Mutating a minibinder against an Aeromonas RelE/ParE family toxin

The target is a type II toxin-antitoxin system RelE/ParE family toxin from Aeromonas.

Target sequence: MNQYYNVQLTDTAINSLAICQNYKAKQLGGDFVAAKAAIAALATSAQNDLASRPLSFPLCMTAVEYGMDNVRERISKDGYRTLFTLDEGTNTVYITLVLHQKQNIVQALYTHCIIR

Starting binder sequence: MGLVRRFLARFFRRKGRRASASDPELEALAAYLFRTGFGERLAARFPGGPEEPPPIPRDVRVPLSLFLDLLEEVDRFERALA

Here is the predicted structure of the unmutated complex.
Amino acid sequence: MNQYYNVQLTDTAINSLAICQNYKAKQLGGDFVAAKAAIAALATSAQNDLASRPLSFPLCMTAVEYGMDNVRERISKDGYRTLFTLDEGTNTVYITLVLHQKQNIVQALYTHCIIR
Amino acid sequence: MGLVRRFLARFFRRKGRRASASDPELEALAAYLFRTGFGERLAARFPGGPEEPPPIPRDVRVPLSLFLDLLEEVDRFERALA
């Protein structure tokens, strides 16, 4: 029987998505409608994958280097990293950050996951 | 009734759910979304625009499907106010 996981956003993930939205809109010349569509598509794809097969995604090795050995990452085709943890006891995936590949992952992990 | 509560009333009515007693986390999330680039037209109505959103409550946890539904409702609400 395939597992179905509840996928939830944390406060840090929601904030990081708003940053991604603004960054995407800037890349698209201020087209907030197109940016919202792109971010919604990213989130929908992540929902589908993480609800059904979260364990098929590898650990985030940068997080492991900082002692966080339970953080996994999903990388989209256009370079967005979705960092998440998995609680098997509640069948819940917690998305903790969404970052574009050009963002500083070390600084983001420190700010949002270590000193929060 | 303020703008955020009108938004949530419309959202719950569309979902076929009765508006429950106050849900301050959901109200704070909606207010946050209004002030981000997700609600660009709504954010333009406030000082600072979409780059100065209010803080989101710490340790809030929201189903991703609910978040996506709220984003769609922001679009509908913006059109209704136009």

All structures and binding outcomes here are computed, and none has been measured in the laboratory.

Step 1. What does E25Q/S65R/F77V do to the starting binder?

Prediction: It is expected to reduce affinity, so the start remains the working design. Binder positions 25 and 77 have no lasting contact before or after, and position 65 only grazes target Q47 as either serine or arginine. Elsewhere, binder F38 and D75 stop packing against target I39 and K36, respectively. The mutated residues' own contacts do not explain the loss.

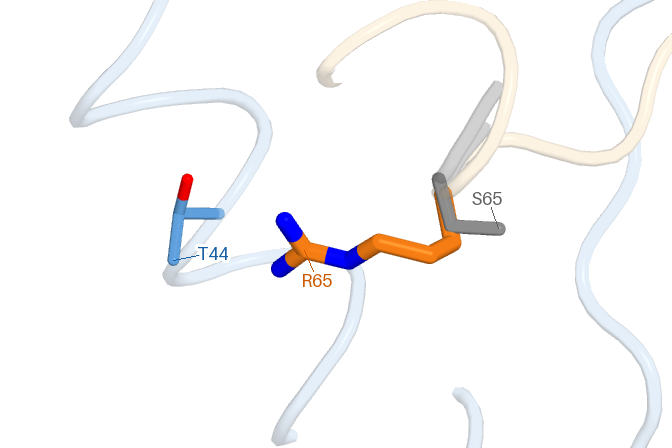
S65R near target T44, with the old side chain in gray, the new one in orange and target residues in blue. Dashes in these pictures mark polar contacts in a single prediction; the discussion ignores those that don't recur across predictions.

Step 2. How does Y32R/V74T fare?

Prediction: It falls far behind in silico, with no reliable bound structure. Binder Y32, in helix 2, lies against target I14 and A18 and hydrogen-bonds to N15, whereas binder V74 only brushes target K36. Putting a charge where a ring covers nonpolar surface is the likelier cause.

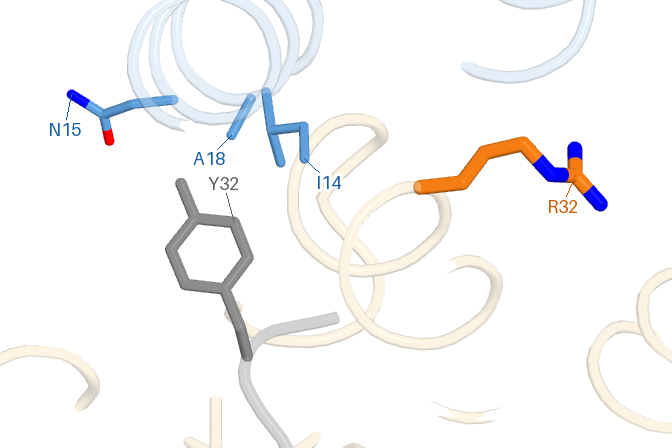
Y32R, overlaid on the earlier design's pose, with target I14, N15 and A18.

Step 3. What about Y32R/F67M/L68I?

Prediction: This variant is predicted to bind far worse and cannot be placed with confidence. Besides replacing Y32, it alters binder helix 4, where F67 rests on target L9, I14 and L17, and binder L68 meets target A40 and A43. Methionine and isoleucine stay hydrophobic but change shape. Their effects cannot be separated from that of Y32R.

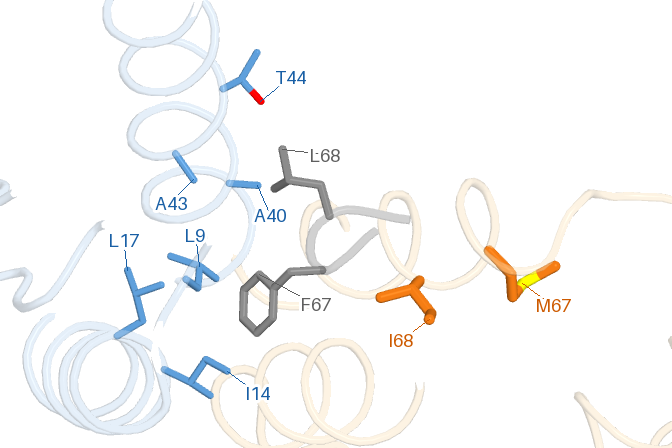
F67M/L68I, overlaid on the earlier design's pose, with target L9, I14, L17, A40, A43 and T44.

Step 4. What follows from F67I/L71V/E78A, all in helix 4?

Prediction: The set is predicted to be strongly deleterious, leaving the binding mode uncertain. Binder L71 and E78 only skim target K36, so suspicion falls on F67I. A shorter, branched side chain may not fill the space that the ring occupies against target L9, I14 and L17.

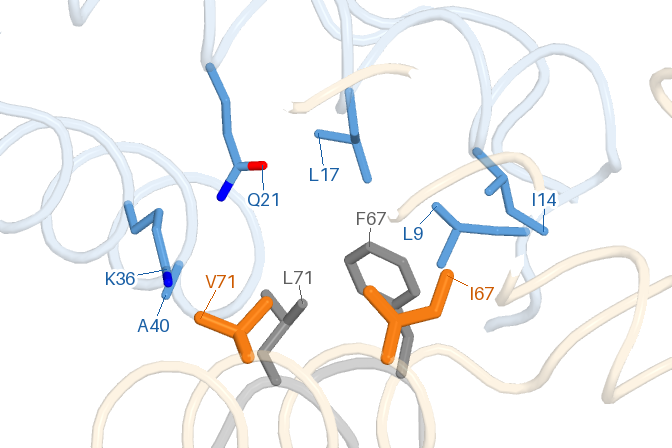
F67I/L71V with target L9, I14, L17, Q21, K36 and A40.

Step 5. How does the binder respond to E51Q/P63A/F67Y?

Prediction: It underperforms badly in silico, and no dependable complex emerges. In the binder's loop, E51 has no steady partner and P63 lightly touches target V7 and Q8. F67Y may push a hydroxyl into a hydrophobic patch, while removing the proline may loosen the approach to helix 4.

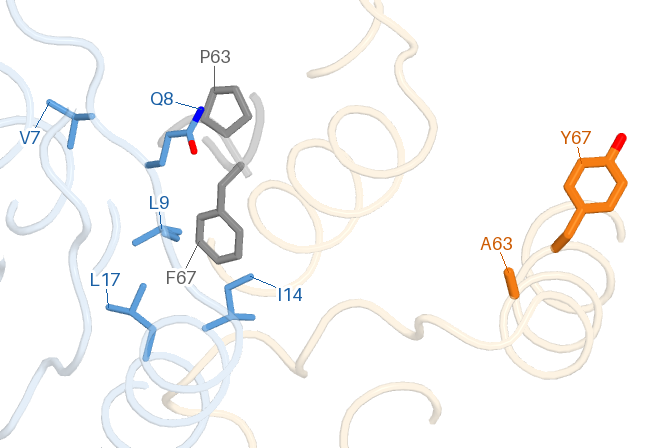
P63A/F67Y, overlaid on the earlier design's pose, with target V7, Q8, L9, I14 and L17.

Step 6. What is the effect of L29F/R61W?

Prediction: The pair is expected to reduce affinity sharply, and its placement on the target is unresolved. Binder L29 contacts target I14, and binder R61 both leans on and hydrogen-bonds to target Y94. Bulky rings could crowd either site, and tryptophan lacks arginine's flexible polar reach.

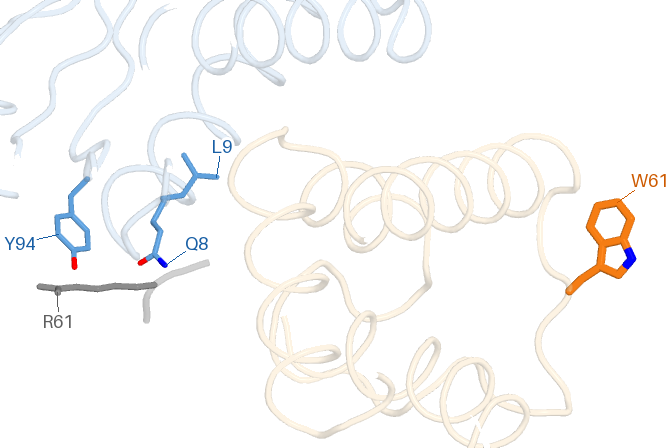
R61W, overlaid on the earlier design's pose, with target Q8, L9 and Y94.

Step 7. Where does Y32Q/I56Y/F67W land?

Prediction: It comes out far behind in the prediction, without a trustworthy pose. All three original binder residues touch target I14, and binder I56 also meets target D11. Removing one ring while enlarging the other side chains plausibly spoils their shared fit around that isoleucine.

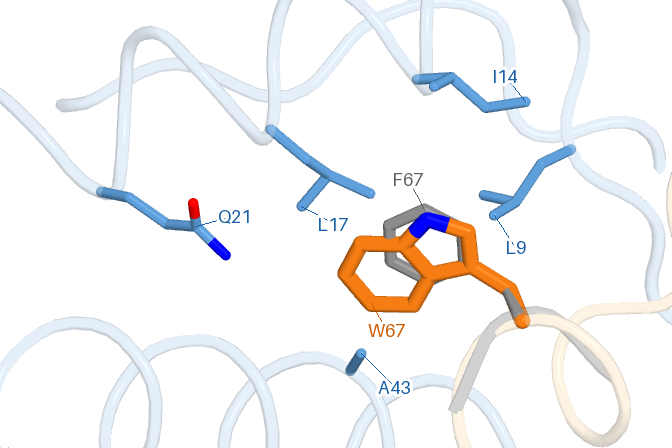
F67W with target L9, I14, L17, Q21 and A43.

Step 8. What happens with E40D/V62R/F67L?

Prediction: Much worse binding is predicted, and the new contacts are too uncertain to read. In the working design, binder E40 lies against target F32, while binder V62 pairs its backbone with target L9 and touches I14. Arginine would bring a charge to this nonpolar area just as F67L takes away a ring, and either could be responsible.

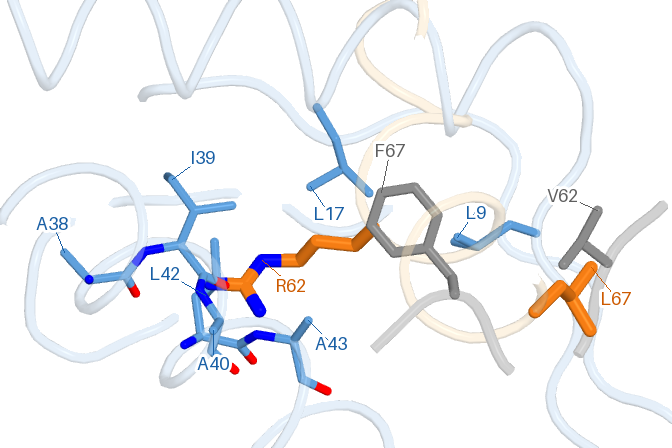
V62R/F67L, overlaid on the earlier design's pose, with target L9, L17, A38, I39, A40, L42 and A43.

Step 9. How does Y32R/L64F/F67M compare with the working design?

Prediction: It underperforms by a wide margin in silico and finds no convincing position. Binder L64 makes a backbone hydrogen bond with target V7 and nestles among V7, L9, A43 and Q47. Phenylalanine may be too large there, but Y32R and F67M have already appeared in losing variants, so the blame cannot be assigned.

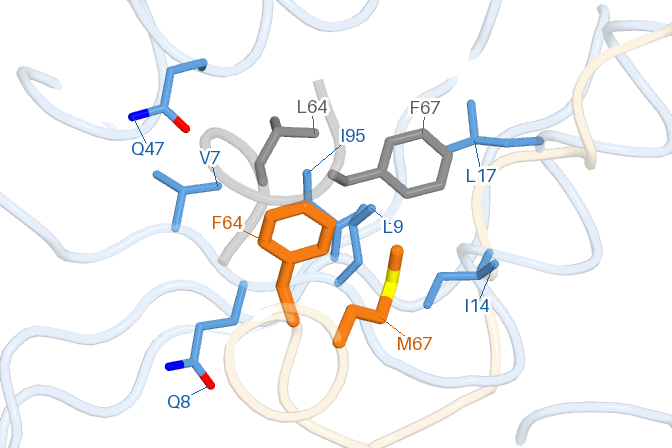
L64F/F67M, overlaid on the earlier design's pose, with target V7, Q8, L9, I14, L17, Q47 and I95.

Step 10. What does P63D/L64F do?

Prediction: It is predicted to be highly deleterious, again with no reliable complex, and the start is still the working design. Binder Y32 and F67 are intact here, which suggests that the entry to helix 4 is sensitive in itself. Extra bulk at 64, or a flexible, charged replacement for P63, could disturb the backbone pairing with target V7 and L9.

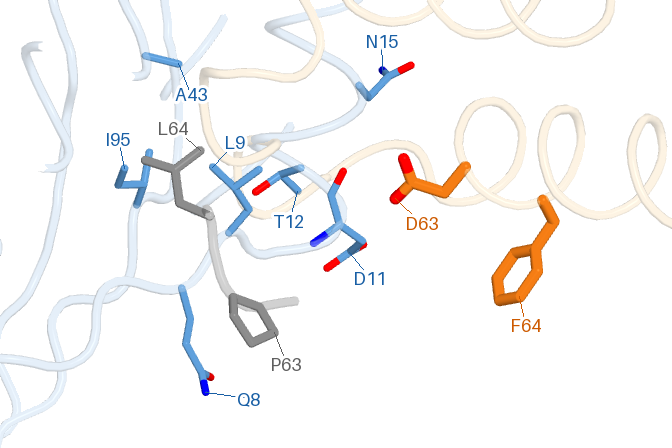
P63D/L64F, overlaid on the earlier design's pose, with target Q8, L9, D11, T12, N15, A43 and I95.

Step 11. What comes of F38I/V62L?

Prediction: The pair is expected to enhance affinity greatly and becomes the working design. Binder L62 keeps the backbone bond to target L9 and now packs against L9 as well as I14, so the longer side chain may fill this hydrophobic site more fully. Binder I38 rests only on target K36, giving up the ring's contacts with target L17, A18, Q21 and I39 and a backbone bond to K36.

Binder Y32 takes over some of that surface, reaching target L17 and Q21 and moving its hydrogen bond from N15 to Q21. Binder L29 and G37 lose their contacts. Neither mutation is tested alone.

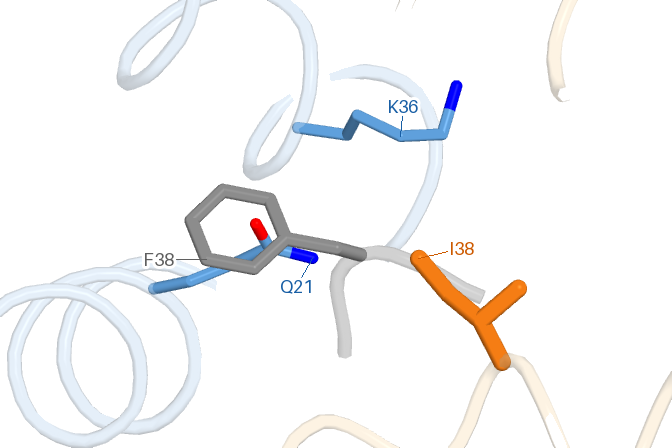
F38I, with the old binder overlaid on the new pose, beside target Q21 and K36.

Step 12. How does R35T/T36H/R61Y turn out?

Prediction: It is predicted to bind far worse and is set aside. Binder R35 hydrogen-bonds to target N15 and N22, and binder T36 sits against target A18 and Q21, but neither replacement holds a contact. The pose shifts, and binder Y32 leaves target I14, L17 and A18. Binder Y61 adds target Q8 to the T10 and Y94 contacts, and binder F7 and R10 reach the target, yet these gains apparently cannot make up for dislodging helix 2.

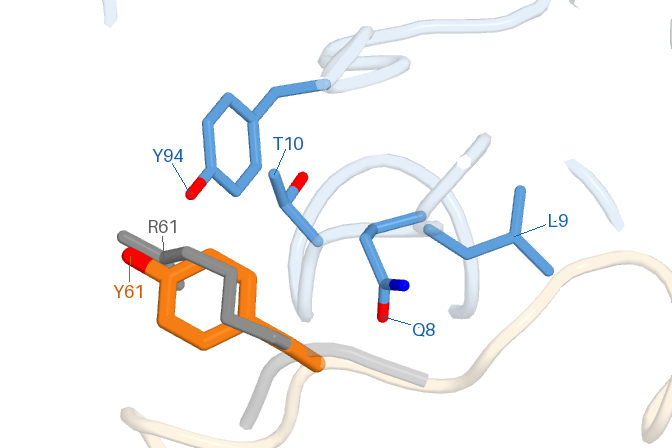
R61Y with target Q8, L9, T10 and Y94.

Step 13. What is the result of A19V/I38F/P50E?

Prediction: It comes out ahead in the prediction, and all three mutations are carried forward. Binder loop positions 19 and 50 make no steady contact in either form. The restored F38 makes none either, whereas I38 touches target K36, and binder E78 loses a salt bridge to that lysine. The contacts do not account for the gain, though the result suggests that V62L is the useful part of step 11.

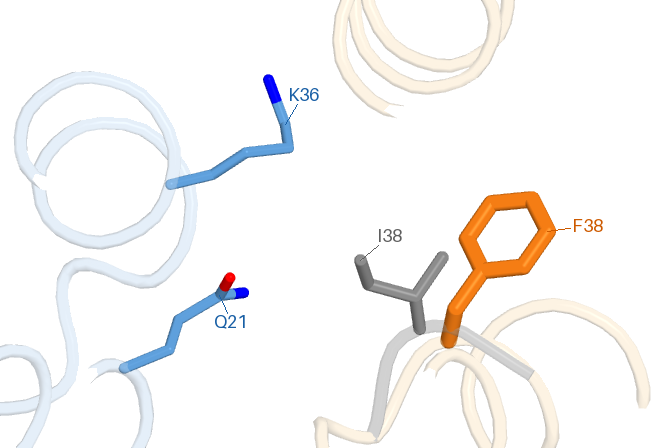
I38F with target Q21 and K36.

Step 14. How does the working design take R41V/V60H/L71I?

Prediction: Affinity is expected to drop steeply, so the mutations are discarded. Binder V41 loses the arginine's contact with target F32. Binder H60 only skims target L9, T10 and D11, where valine sits firmly against D11, and binder I71 has a looser hold than leucine on target K36 and A40.

The salt bridge to target K36 passes from binder D75 to E78, while binder D59 pairs with target R116 but approaches the like-charged D11. Poorer packing at several sites probably adds up.

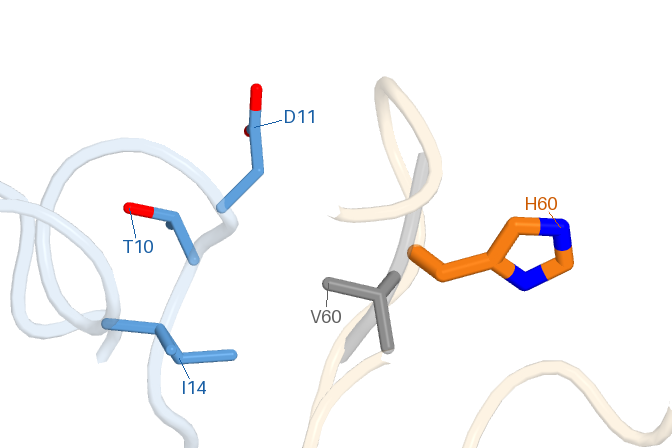
V60H with target T10, D11 and I14.

Step 15. What does T36V/D75E change?

Prediction: It underperforms heavily in silico and is not kept. Binder V36, lacking threonine's hydroxyl, holds target A18 but loses Q21. Binder Y32 also leaves target Q21 and L17, returning to N15, and binder L29 regains target I14. Binder E75 keeps the charge of aspartate but not its salt bridge to target K36, which suggests that side-chain length matters there. Either mutation could drive the loss.

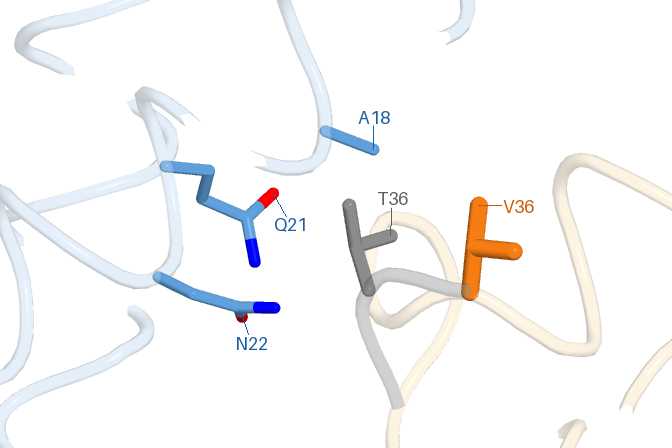
T36V with target A18, Q21 and N22.

Step 16. Where does Y32F/L71Y leave the design?

Prediction: The pair is predicted to be about neutral, and the working design stays as it is. Binder F32 still covers target I14, L17 and A18 but no longer touches or hydrogen-bonds to Q21. Binder Y71 supplies its own hydrogen bond to target Q21 and adds I39 to the K36 and A40 contacts, while binder F67 and L68 release target I39 and A40, respectively. The gains and losses may cancel.

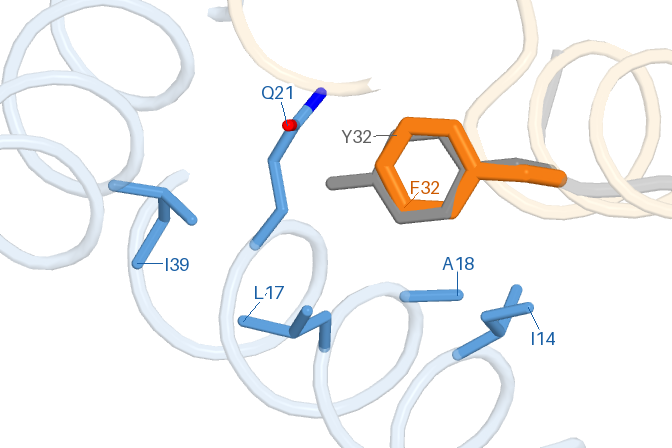
Y32F with target I14, L17, A18, Q21 and I39.

Step 17. How does R61V/D75A/E78D perform?

Prediction: It is predicted to bind worse and is dropped. Binder V61 keeps target Q8 and Y94 but loses T10, binder A75 cannot form the salt bridge to target K36, and binder position 78 stays peripheral. Binder D59 and V60 gain backbone hydrogen bonds to target D11, but binder I56 comes off target D11 and I14, and binder Y32 stops packing against target Q21. The missing salt bridge and thinner loop packing are both plausible causes.

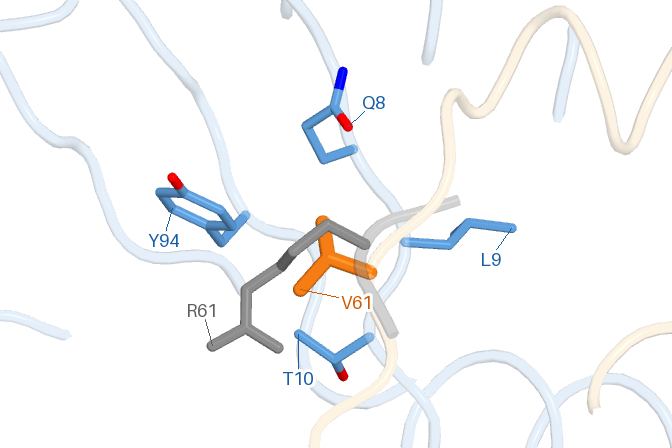
R61V with target Q8, L9, T10 and Y94.

The best design overall comes from step 13. It differs from the start by A19V/P50E/V62L, is predicted to bind far better, and has a confidently modelled interface.

Final binder sequence: MGLVRRFLARFFRRKGRRVSASDPELEALAAYLFRTGFGERLAARFPGGEEEPPPIPRDVRLPLSLFLDLLEEVDRFERALA

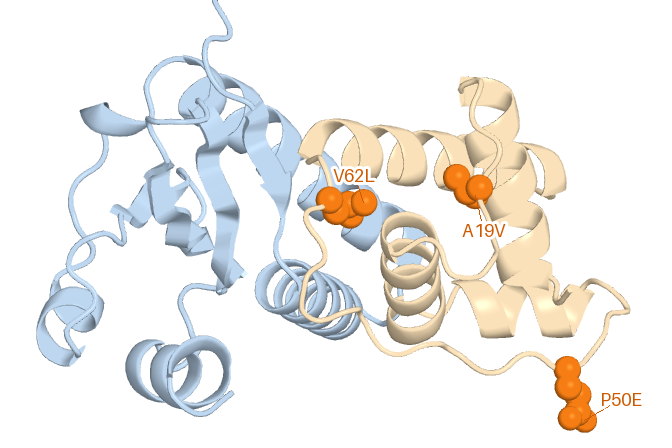
The final complex, with the target in pale blue, the binder in pale orange and the side chains that differ from the start as orange spheres.

What does this target want from a binder?

The predictions favor closely fitted hydrophobic side chains over target V7, L9, I14 and L17. Leucines at binder positions 62 and 64 combine that packing with backbone hydrogen bonds to the target's strand. Binder F67 spans target L9, L17 and I39, and binder L68 and L71 continue the cover around target A40. Every variant that replaces F67 or L64 falls far behind in silico, although each carries other mutations too.

In binder helix 2, the predictions favor an aromatic ring at 32, with R35 and T36 meeting target N15, A18, Q21 and N22. A hydrogen bond to target Q21 appears useful and may come from a tyrosine at binder position 32 or 71. Around the rim, the favored design keeps binder R41 on target F32, binder I56 and V60 by target D11, binder R61 across target Q8, T10 and Y94, and binder D75 paired with target K36.

The changes to avoid, as far as combined mutations can show, are arginine at binder position 32 or 62, a ring at 64, any of the tested replacements at 67, and mutations that pull helix 2 away or break the D75 salt bridge.